# Reading a nanobody interface on a GCN5 family acetyltransferase

The target was a GCN5 family N-acetyltransferase from Tetragenococcus, possibly just one domain of the protein. The binding site lay mostly along a helix near the end of the sequence, extending to the following loop and to the first strand and its neighbouring helix.

Target sequence: MQTKIKKFSELTLHQYHYLMANRVAVFVVEQACPYQEIDAIDMQAYHFWLEDEQANLLAYARVYSEEHLVHFGRVLVKKKERGKGLGKELVRQIIEWIQVYFPGGKNAY

Starting nanobody (VHH) sequence: EVQLVESGGGLVQPGGSLRLSCAASGFTIIGYVLAWYRQAPGKGRELVAGILSDGMLLYADSVKGRFTISRDNAKNTLYLQMNSLRPEDTAVYYCAAFRPKRGSYQLELHWGQGTLVTVSS

Co-folded model of the target and the binder:
């Protein structure tokens, strides 16, 4: 199991498409929430995701700055992978990453 | 009692190398998030490299490919190998260790006192 962290500019077109397809499948299709899922925040964000050894997405989130605070959102765990603690593990990694980049700073979790 | 002590700084020519060490005493580094920061004169402290509690490595873009963070749990020591040094790498380098405090949402945070690296043309 491996974590990937990429700025928007570091994503390949295939990676971006893959991440957005999974977000739409979970938040729009599965959860039936017809909101504007893909927005401009994606272009300013760091994209975090967990992969298995075959590069299958297990979990995802995005991290971004707004009003001098650091936020994360769009947290998903693939349906077959739920109940295994992967979302908790990803959030722990994100919190540690934020603390390393902003030691003693303000956070908006 | 709890202490982080950096060493290995000094004066070096551009293109040279240095290895920084950060020896921990009074606690074990196992289970901590570990990092190196630097602060140049008149600038804020910035991240150089980090090791998360699960061993994941992080590097600032400005040092990727030139610097390597590592640790030796048996020696209770964090390292920073700095290669291809540039004048803009001149700074005081600090090590830090963090983890959640037991039974609390607060962060246990330890800083070293720093070691000076000067890269002079």
């Amino acid at each position: 199991m491996q974590t990937k962290i990429k700025k928007f500019s570091e994503l390949t077109l295939h990676q971006y498409h893959y991440l957005m397809a999974n977000r739409v499948a979970v938040f729009v299709v599965e959860q039936a929430c017809p909101y504007q899922e893909i927005d401009a925040i994606d272009m300013q964000a760091y994209h975090f995701w967990l992969e298995d050894e075959q590069a299958n997405l297990l979990a995802y989130a995005r991290v971004y700055s707004e009003e001098h605070l650091v936020h994360f959102g769009r947290v998903l765990v693939k349906k077959k992978e739920r109940g295994k603690g992967l979302g908790k593990e990803l959030v722990r990694q994100i919190i540690e990453w934020i603390q390393v980049y902003f030691p003693g700073g303000k956070n908006a979790y | 009692e709890v202490q982080l002590v950096e060493s290995g700084g000094g004066l070096v020519q551009p293109g040279g190398s240095l290895r920084l060490s950060c020896a921990a005493s009074g606690f074990t580094i196992i289970g901590y998030v570990l990092a190196w920061y630097r602060q140049a004169p008149g600038k804020g402290r910035e991240l150089v490299a980090g090791i998360l509690s699960d061993g994941m490595l992080l590097y600032a873009d400005s040092v990727k490919g030139r610097f390597t963070i590592s640790r030796d749990n048996a020696k209770n020591t964090l390292y920073l190998q700095m290669n291809s040094l540039r004048p803009e790498d001149t700074a005081v380098y600090y090590c830090a260790a963090f983890r959640p405090k037991r039974g609390s949402y607060q962060l246990e945070l330890h800083w070293g006192q720093g070691t000076l690296v000067t890269v002079s043309s």

Numbering runs sequentially along each chain and follows no antibody scheme. All structures and effects described here were computed, and none was confirmed by experiment.

At the start, the nanobody's CDR2 loop spanned the target's strand and main helix, CDR1 touched target Glu96, and CDR3 and several framework residues covered the helix end. Each step was compared with the parent sequence, meaning the best design up to that point. Swaps were carried forward only where stated.

## Step 1: M56P

Met56, in the binder's CDR2, rested against Thr3 and Ile5 on the target's strand. Proline here was predicted to impair binding. The variant could not be placed reliably, perhaps because proline restricted the loop's backbone and offered less reach toward the strand.

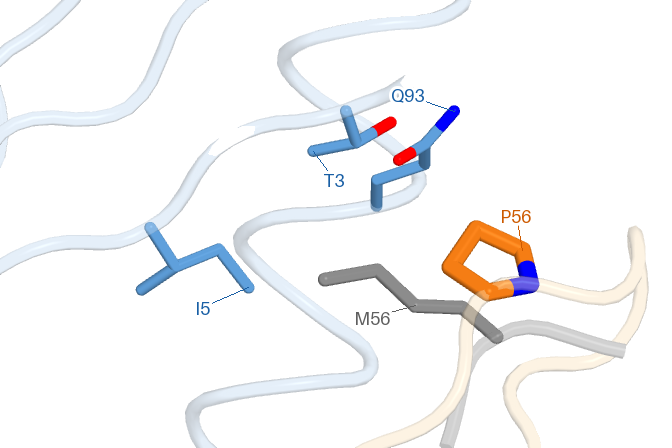
M56P beside target Thr3, Ile5 and Gln93, with the old side chain gray, the new one orange and target residues blue. Only one of the repeated predictions is pictured each time, with dashes for its possible hydrogen bonds; some don't hold up in repeat predictions, and the text doesn't count them.

## Step 2: Y59I

Binder Tyr59, also in CDR2, only grazed target Tyr101. With isoleucine, predicted affinity was lower, and no dependable binding arrangement emerged. So marginal a contact did not explain the loss; the tyrosine may have supported the nanobody's own structure.

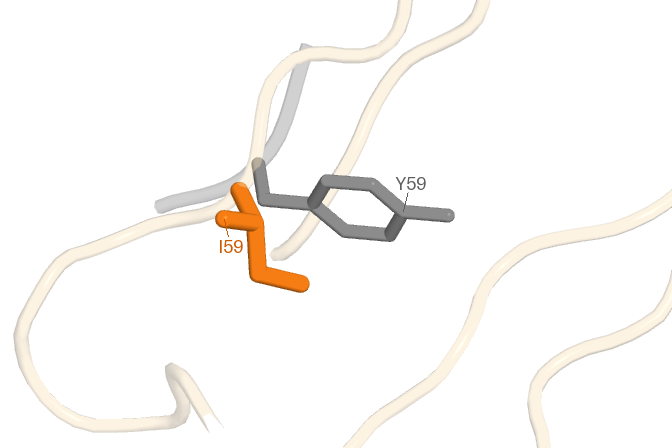
Y59I, with no target residue near enough to be drawn.

## Step 3: L52K + M56W

In CDR2, Leu52 lay against target Glu96, and Met56 against target Thr3 and Ile5. Swapping both made the modelled interaction weaker and left its geometry uncertain. Burying a charge or crowding the strand could have been responsible, but the effects were not separated.

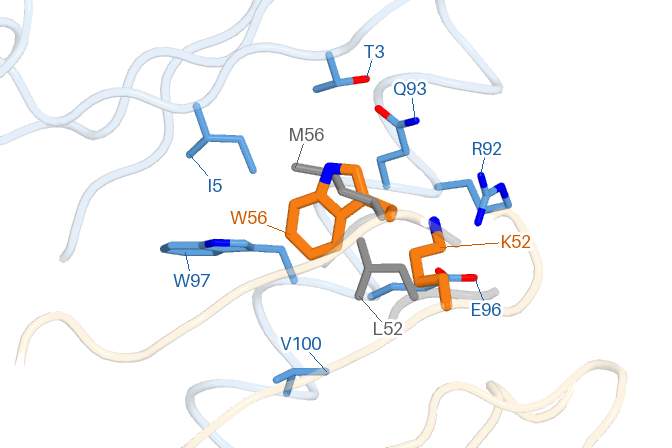
L52K + M56W laid onto the parent's pose, with target Thr3, Ile5, Gln93, Glu96 and Trp97.

## Step 4: S53R + F98P

Ser53 in CDR2 hydrogen-bonded to target Arg92 and Glu96, while Phe98 in CDR3 covered target Gln99 and Val100. Together, these swaps were predicted to diminish binding. No trustworthy complex resulted, and with polar bonds and aromatic packing both at stake, this step alone could not assign blame.

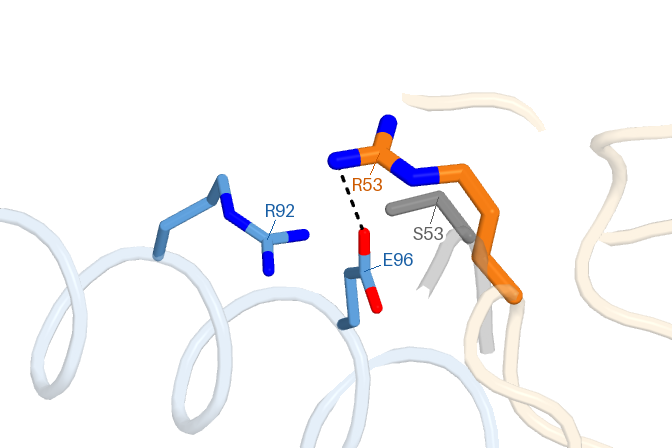
The S53R swap near target Arg92 and Glu96.

## Step 5: S53R + F98A

Arginine again replaced binder Ser53, the partner of target Arg92 and Glu96, while alanine replaced binder Phe98 over target Gln99 and Val100. Predicted affinity was lower, and the placement was unclear. Because alanine lacks proline's backbone constraint, the common cause was plausibly the missing ring or the added arginine.

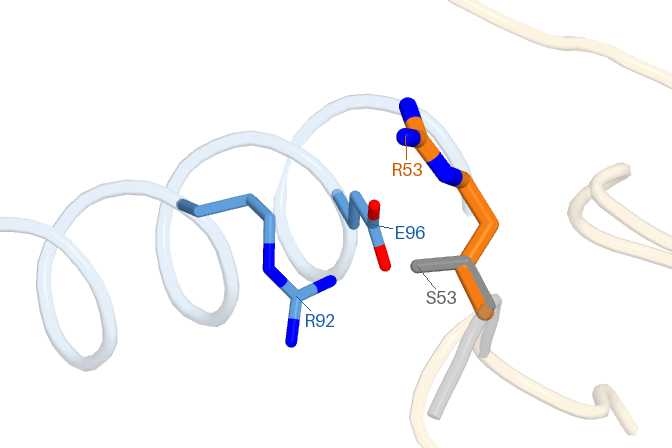
S53R overlaid on the parent's pose beside target Arg92 and Glu96.

## Step 6: M56L

Leucine replaced binder Met56, which touched target Thr3 and Ile5. The swap was predicted to improve binding and entered the parent sequence.

Leu56 kept only the Thr3 contact, but binder Leu52 now also met target Gln93. A less flexible hydrophobic side chain may have helped CDR2 settle against the helix.

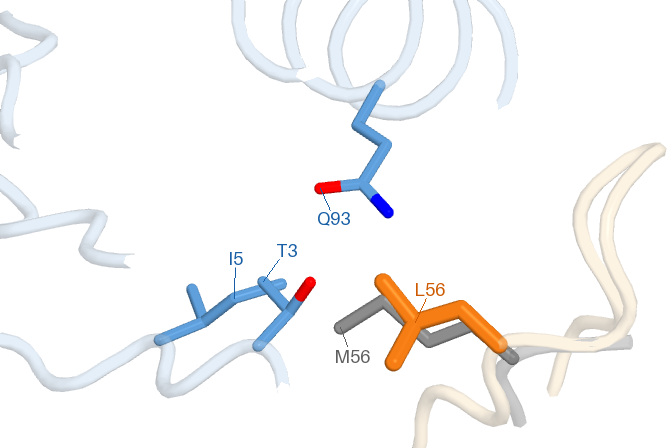
M56L with target Thr3, Ile5 and Gln93.

## Step 7: V33K + L56E

Val33 in CDR1 sat against target Glu96, and binder Leu56 against target Thr3. With charged residues at both positions, the modelled interaction got much weaker, and the binder had no well-defined placement. Lysine beside a glutamate can look attractive, but either new charge may have lost more by shedding water than it regained at the interface.

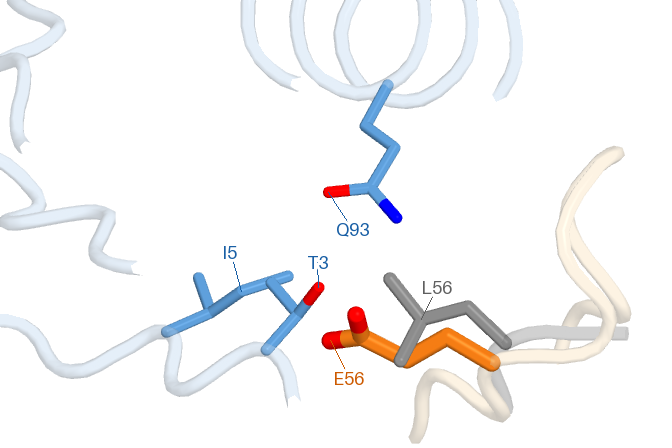
L56E superimposed on the parent's pose near target Thr3, Ile5 and Gln93.

## Step 8: Q106R + L107W

Within CDR3, Gln106 had no consistent target partner, and Leu107 touched target Gln99. The pair was predicted to boost binding greatly, and both swaps joined the parent sequence.

Trp107 spread across target Ile95, Glu96 and Gln99 and hydrogen-bonded to Gln99, whereas Arg106 found no lasting contact. Tryptophan's broad ring and NH donor offered a plausible explanation, although neither swap was tested alone.

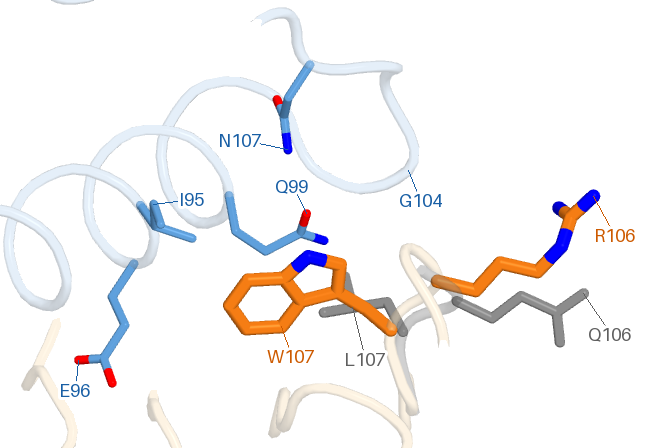
Q106R + L107W with target Ile95, Glu96, Gln99, Gly104 and Asn107.

## Step 9: S53D + L109F

Binder Ser53 bonded to target Arg92 and Glu96, while Leu109 in CDR3 merely brushed target Gln99 and Gly104. Predicted affinity was far lower after these swaps, and the new contacts could not be established. Aspartate may have been repelled by Glu96, or phenylalanine may have fitted poorly.

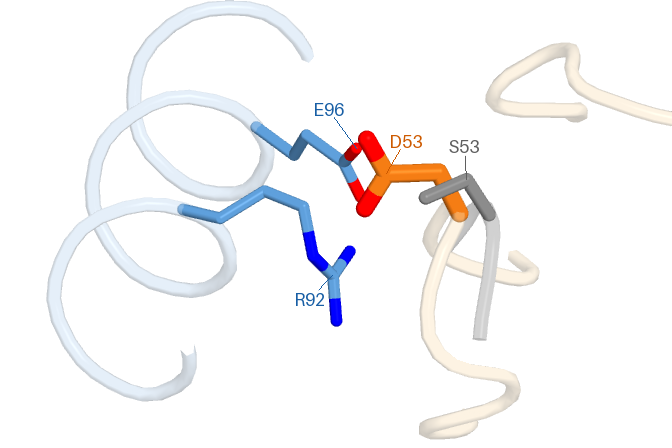
S53D laid onto the parent's pose next to target Arg92 and Glu96.

## Step 10: F98P

Binder Phe98, which lay over target Gln99 and Val100, was now changed on its own. Proline was predicted to impair binding.

Pro98 retained only Gln99. Binder Tyr37 lost its packing with target Pro103, and binder Trp107 lost target Ile95 and Glu96, although binder Leu109 picked up Pro103. The phenyl ring therefore seemed to help position other parts of the interface.

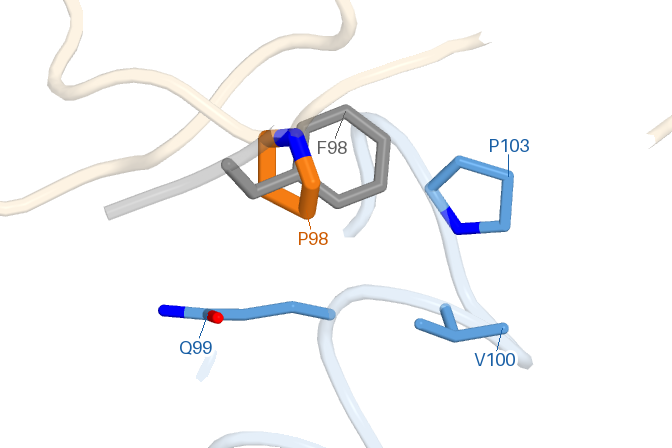
F98P beside target Gln99, Val100 and Pro103.

## Step 11: S53R

This step changed only binder Ser53, the hydrogen-bond partner of target Arg92 and Glu96. Predicted affinity was essentially unchanged, and the parent sequence kept serine.

Arg53 preserved the backbone hydrogen bond to Glu96, packed against that residue and formed a salt bridge with it. Its positive charge also approached Arg92, so attraction and repulsion may have cancelled. This pointed toward the loss of Phe98 in steps 4 and 5, though those had a different parent.

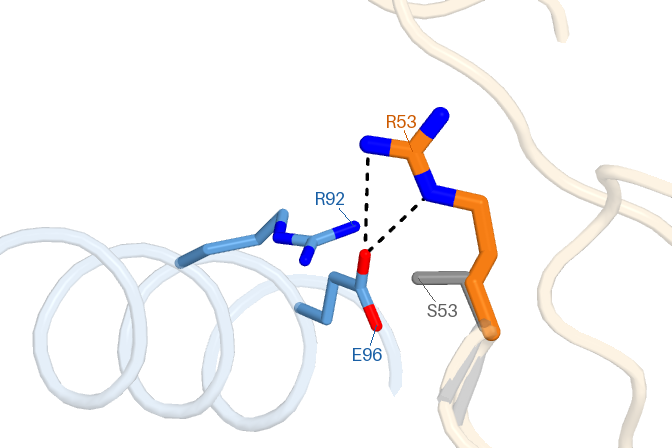
S53R with target Arg92 and Glu96.

## Step 12: S53N + D54N

Binder Ser53 bonded to target Arg92 and Glu96. Its CDR2 neighbour Asp54 packed and formed a salt bridge with target Arg92, hydrogen-bonded to Gln93 and lay near the similarly charged Glu89. With asparagine at both positions, the modelled interaction got weaker.

Asn53 kept just the backbone bond to Glu96, while Asn54 bonded to and rested on Gln93. Neither held Arg92, a likely contributor to the decline.

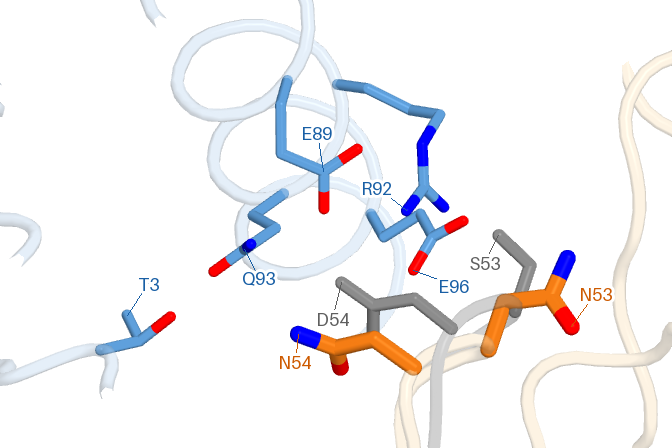
S53N + D54N among target Thr3, Glu89, Arg92, Gln93 and Glu96.

## Step 13: P100R

Pro100 in the binder's CDR3 made no persistent contact with the target. Predicted affinity was higher with arginine, which became part of the parent sequence.

Arg100 reached target Ile95. No salt bridge appeared, so the benefit may have come from packing by the long side chain, or from freeing the backbone of proline's constraint.

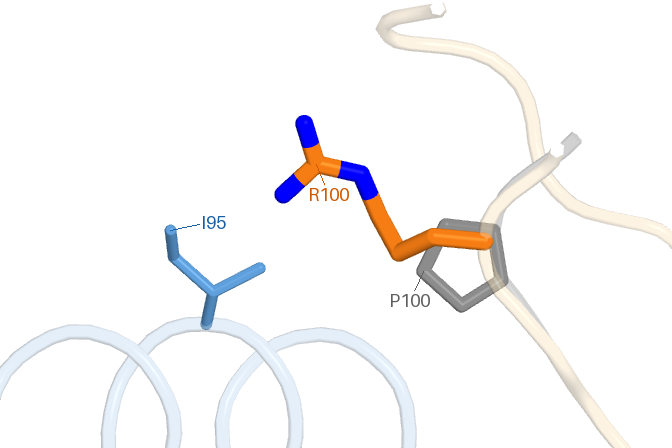
P100R next to target Ile95.

## Step 14: L52R

Binder Leu52 nestled against target Gln93 and Glu96. Arginine was predicted to diminish binding sharply, and no reliable complex was obtained. Despite the nearby glutamate, this position probably had little room for a long, charged side chain.

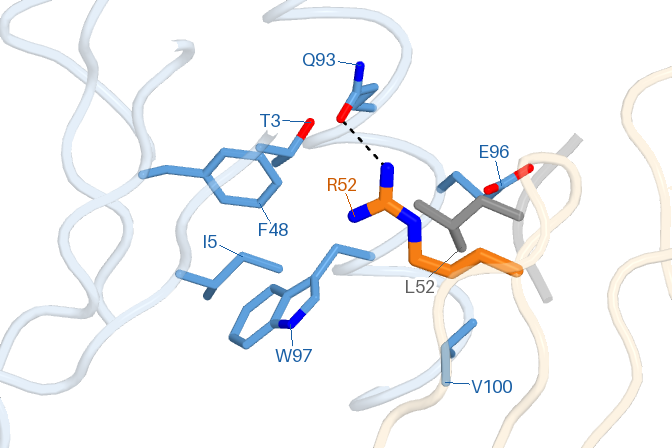
L52R among target residues including Gln93, Glu96, Trp97 and Val100.

## Step 15: S53Y + W107Y

Tyrosine replaced both binder Ser53, bonded to target Arg92 and Glu96, and binder Trp107, which covered target Ile95, Glu96 and Gln99. The modelled interaction became much weaker, with no settled geometry. Crowding at position 53 and a smaller ring at 107 were both possible causes.

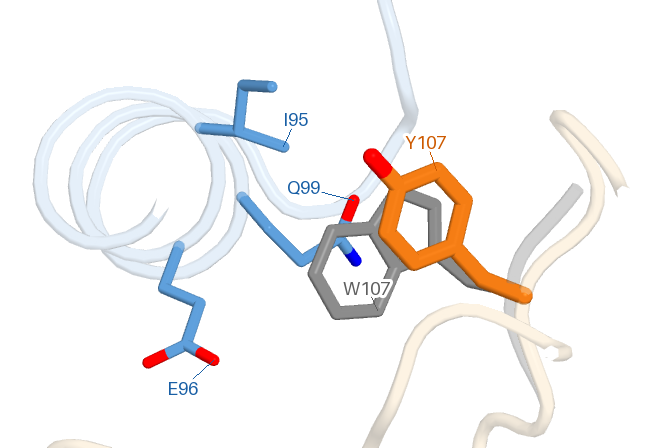
W107Y overlaid on the parent's pose with target Ile95, Glu96 and Gln99.

## Step 16: L56H

Binder Leu56 leaned on target Thr3. Swapping it for histidine was predicted to impair binding.

His56 touched target Ile5 instead. Binder Asp54 gained a hydrogen bond to Thr3 and packing with target Gln93 but lost its salt bridge and packing with target Arg92, while binder Leu52 lost Gln93. The polar ring apparently shifted CDR2 into a less favorable arrangement.

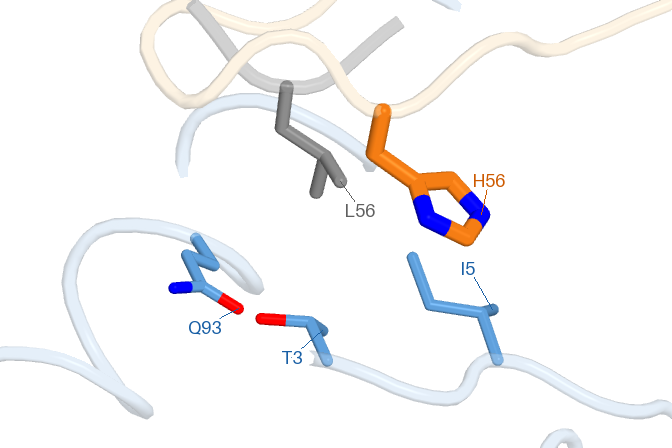
L56H near target Thr3, Ile5 and Gln93.

## Step 17: D54A

Binder Asp54 engaged target Arg92 and Gln93 while sitting near the negative charge of Glu89. With alanine, predicted affinity was lower.

Ala54 scarcely reached any of them, although binder Leu52 gained target Trp97 and binder Leu56 gained target Ile5. The salt bridge and hydrogen bond seemed to be worth more than relief from charge repulsion.

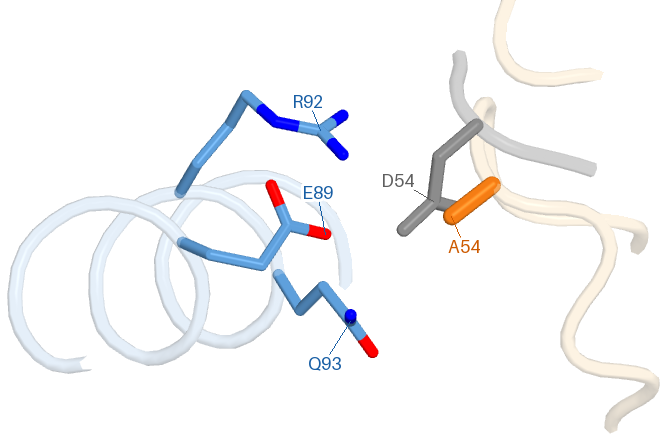
D54A beside target Glu89, Arg92 and Gln93.

## Step 18: L58H

Leu58 in CDR2 pressed against target Trp97 and Val100. Histidine made the modelled interaction weaker.

His58 kept Trp97 and reached target Ile5 and Tyr101, but lost Val100. This largely hydrophobic patch probably suited leucine better than a polar ring, even one that touched new neighbours.

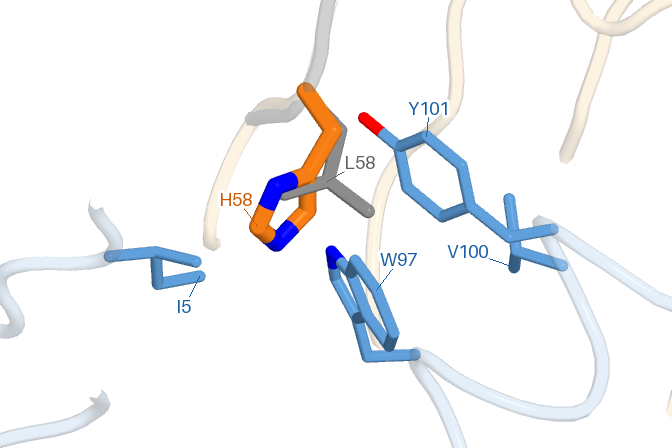
L58H with target Ile5, Trp97, Val100 and Tyr101.

## Step 19: S53N

Binder Ser53, hydrogen-bonded to target Arg92 and Glu96, became asparagine with Asp54 left in place. This swap was predicted to impair binding severely.

Only the backbone bond to Glu96 survived. Serine and arginine had each engaged Glu96 through the side chain, which asparagine apparently could not do. The milder loss in step 12 involved another swap and a different parent, so the two were not directly comparable.

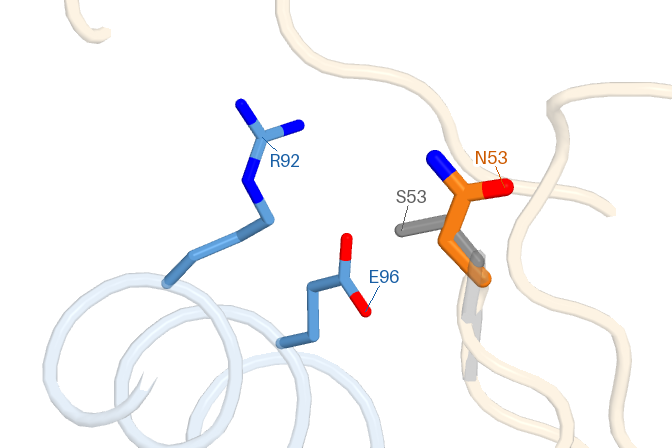
S53N near target Arg92 and Glu96.

## The resulting design: M56L + P100R + Q106R + L107W

The best design in the series was the parent sequence established in step 13. Its predicted affinity was far higher than that of the start, and its interface was modelled with confidence.

Final sequence: EVQLVESGGGLVQPGGSLRLSCAASGFTIIGYVLAWYRQAPGKGRELVAGILSDGLLLYADSVKGRFTISRDNAKNTLYLQMNSLRPEDTAVYYCAAFRRKRGSYRWELHWGQGTLVTVSS

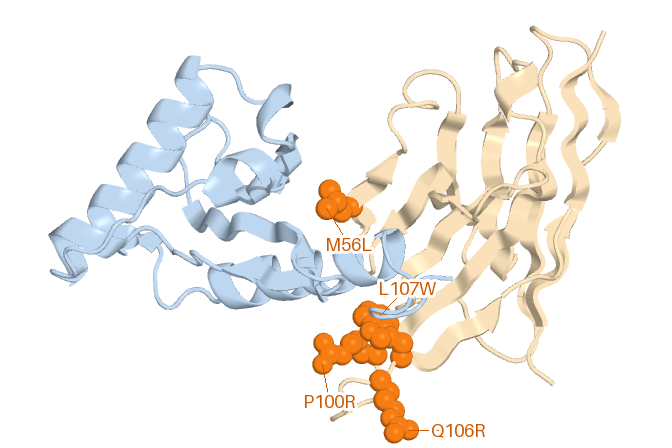
The whole final complex, with the target pale blue, the binder pale orange and side chains that differ from the start as orange spheres.

## What this target wants from a binder

The predictions favored a polar CDR2 centre flanked by aliphatic side chains. Binder Ser53 and Asp54 held target Arg92, Gln93 and Glu96. Position 53 appeared to need a side chain able to bond with Glu96, and position 54 an acid to pair with Arg92. Leucine was preferred at binder position 52 against the helix, at 56 against the strand, and at 58 against target Trp97 and Val100.

In CDR3, the predictions favored large side chains: aromatic Phe98 at the helix end, Arg100 against target Ile95, and Trp107, introduced together with Arg106, across target Ile95, Glu96 and Gln99. The framework also made contacts, though these were never varied. Binder Tyr37, Leu47 and Trp111 covered target Val100, Tyr101 and Pro103, and binder Asp61 paired with target Lys7.

The predictions argued against proline at binder positions 56 and 98, histidine at 56 and 58, arginine at 52, asparagine at 53, isoleucine at 59 and removal of the acid at 54. They favored keeping the hydrophobic packing and the polar bonds around target Arg92 intact, even where a nearby target charge seemed to invite a new salt bridge.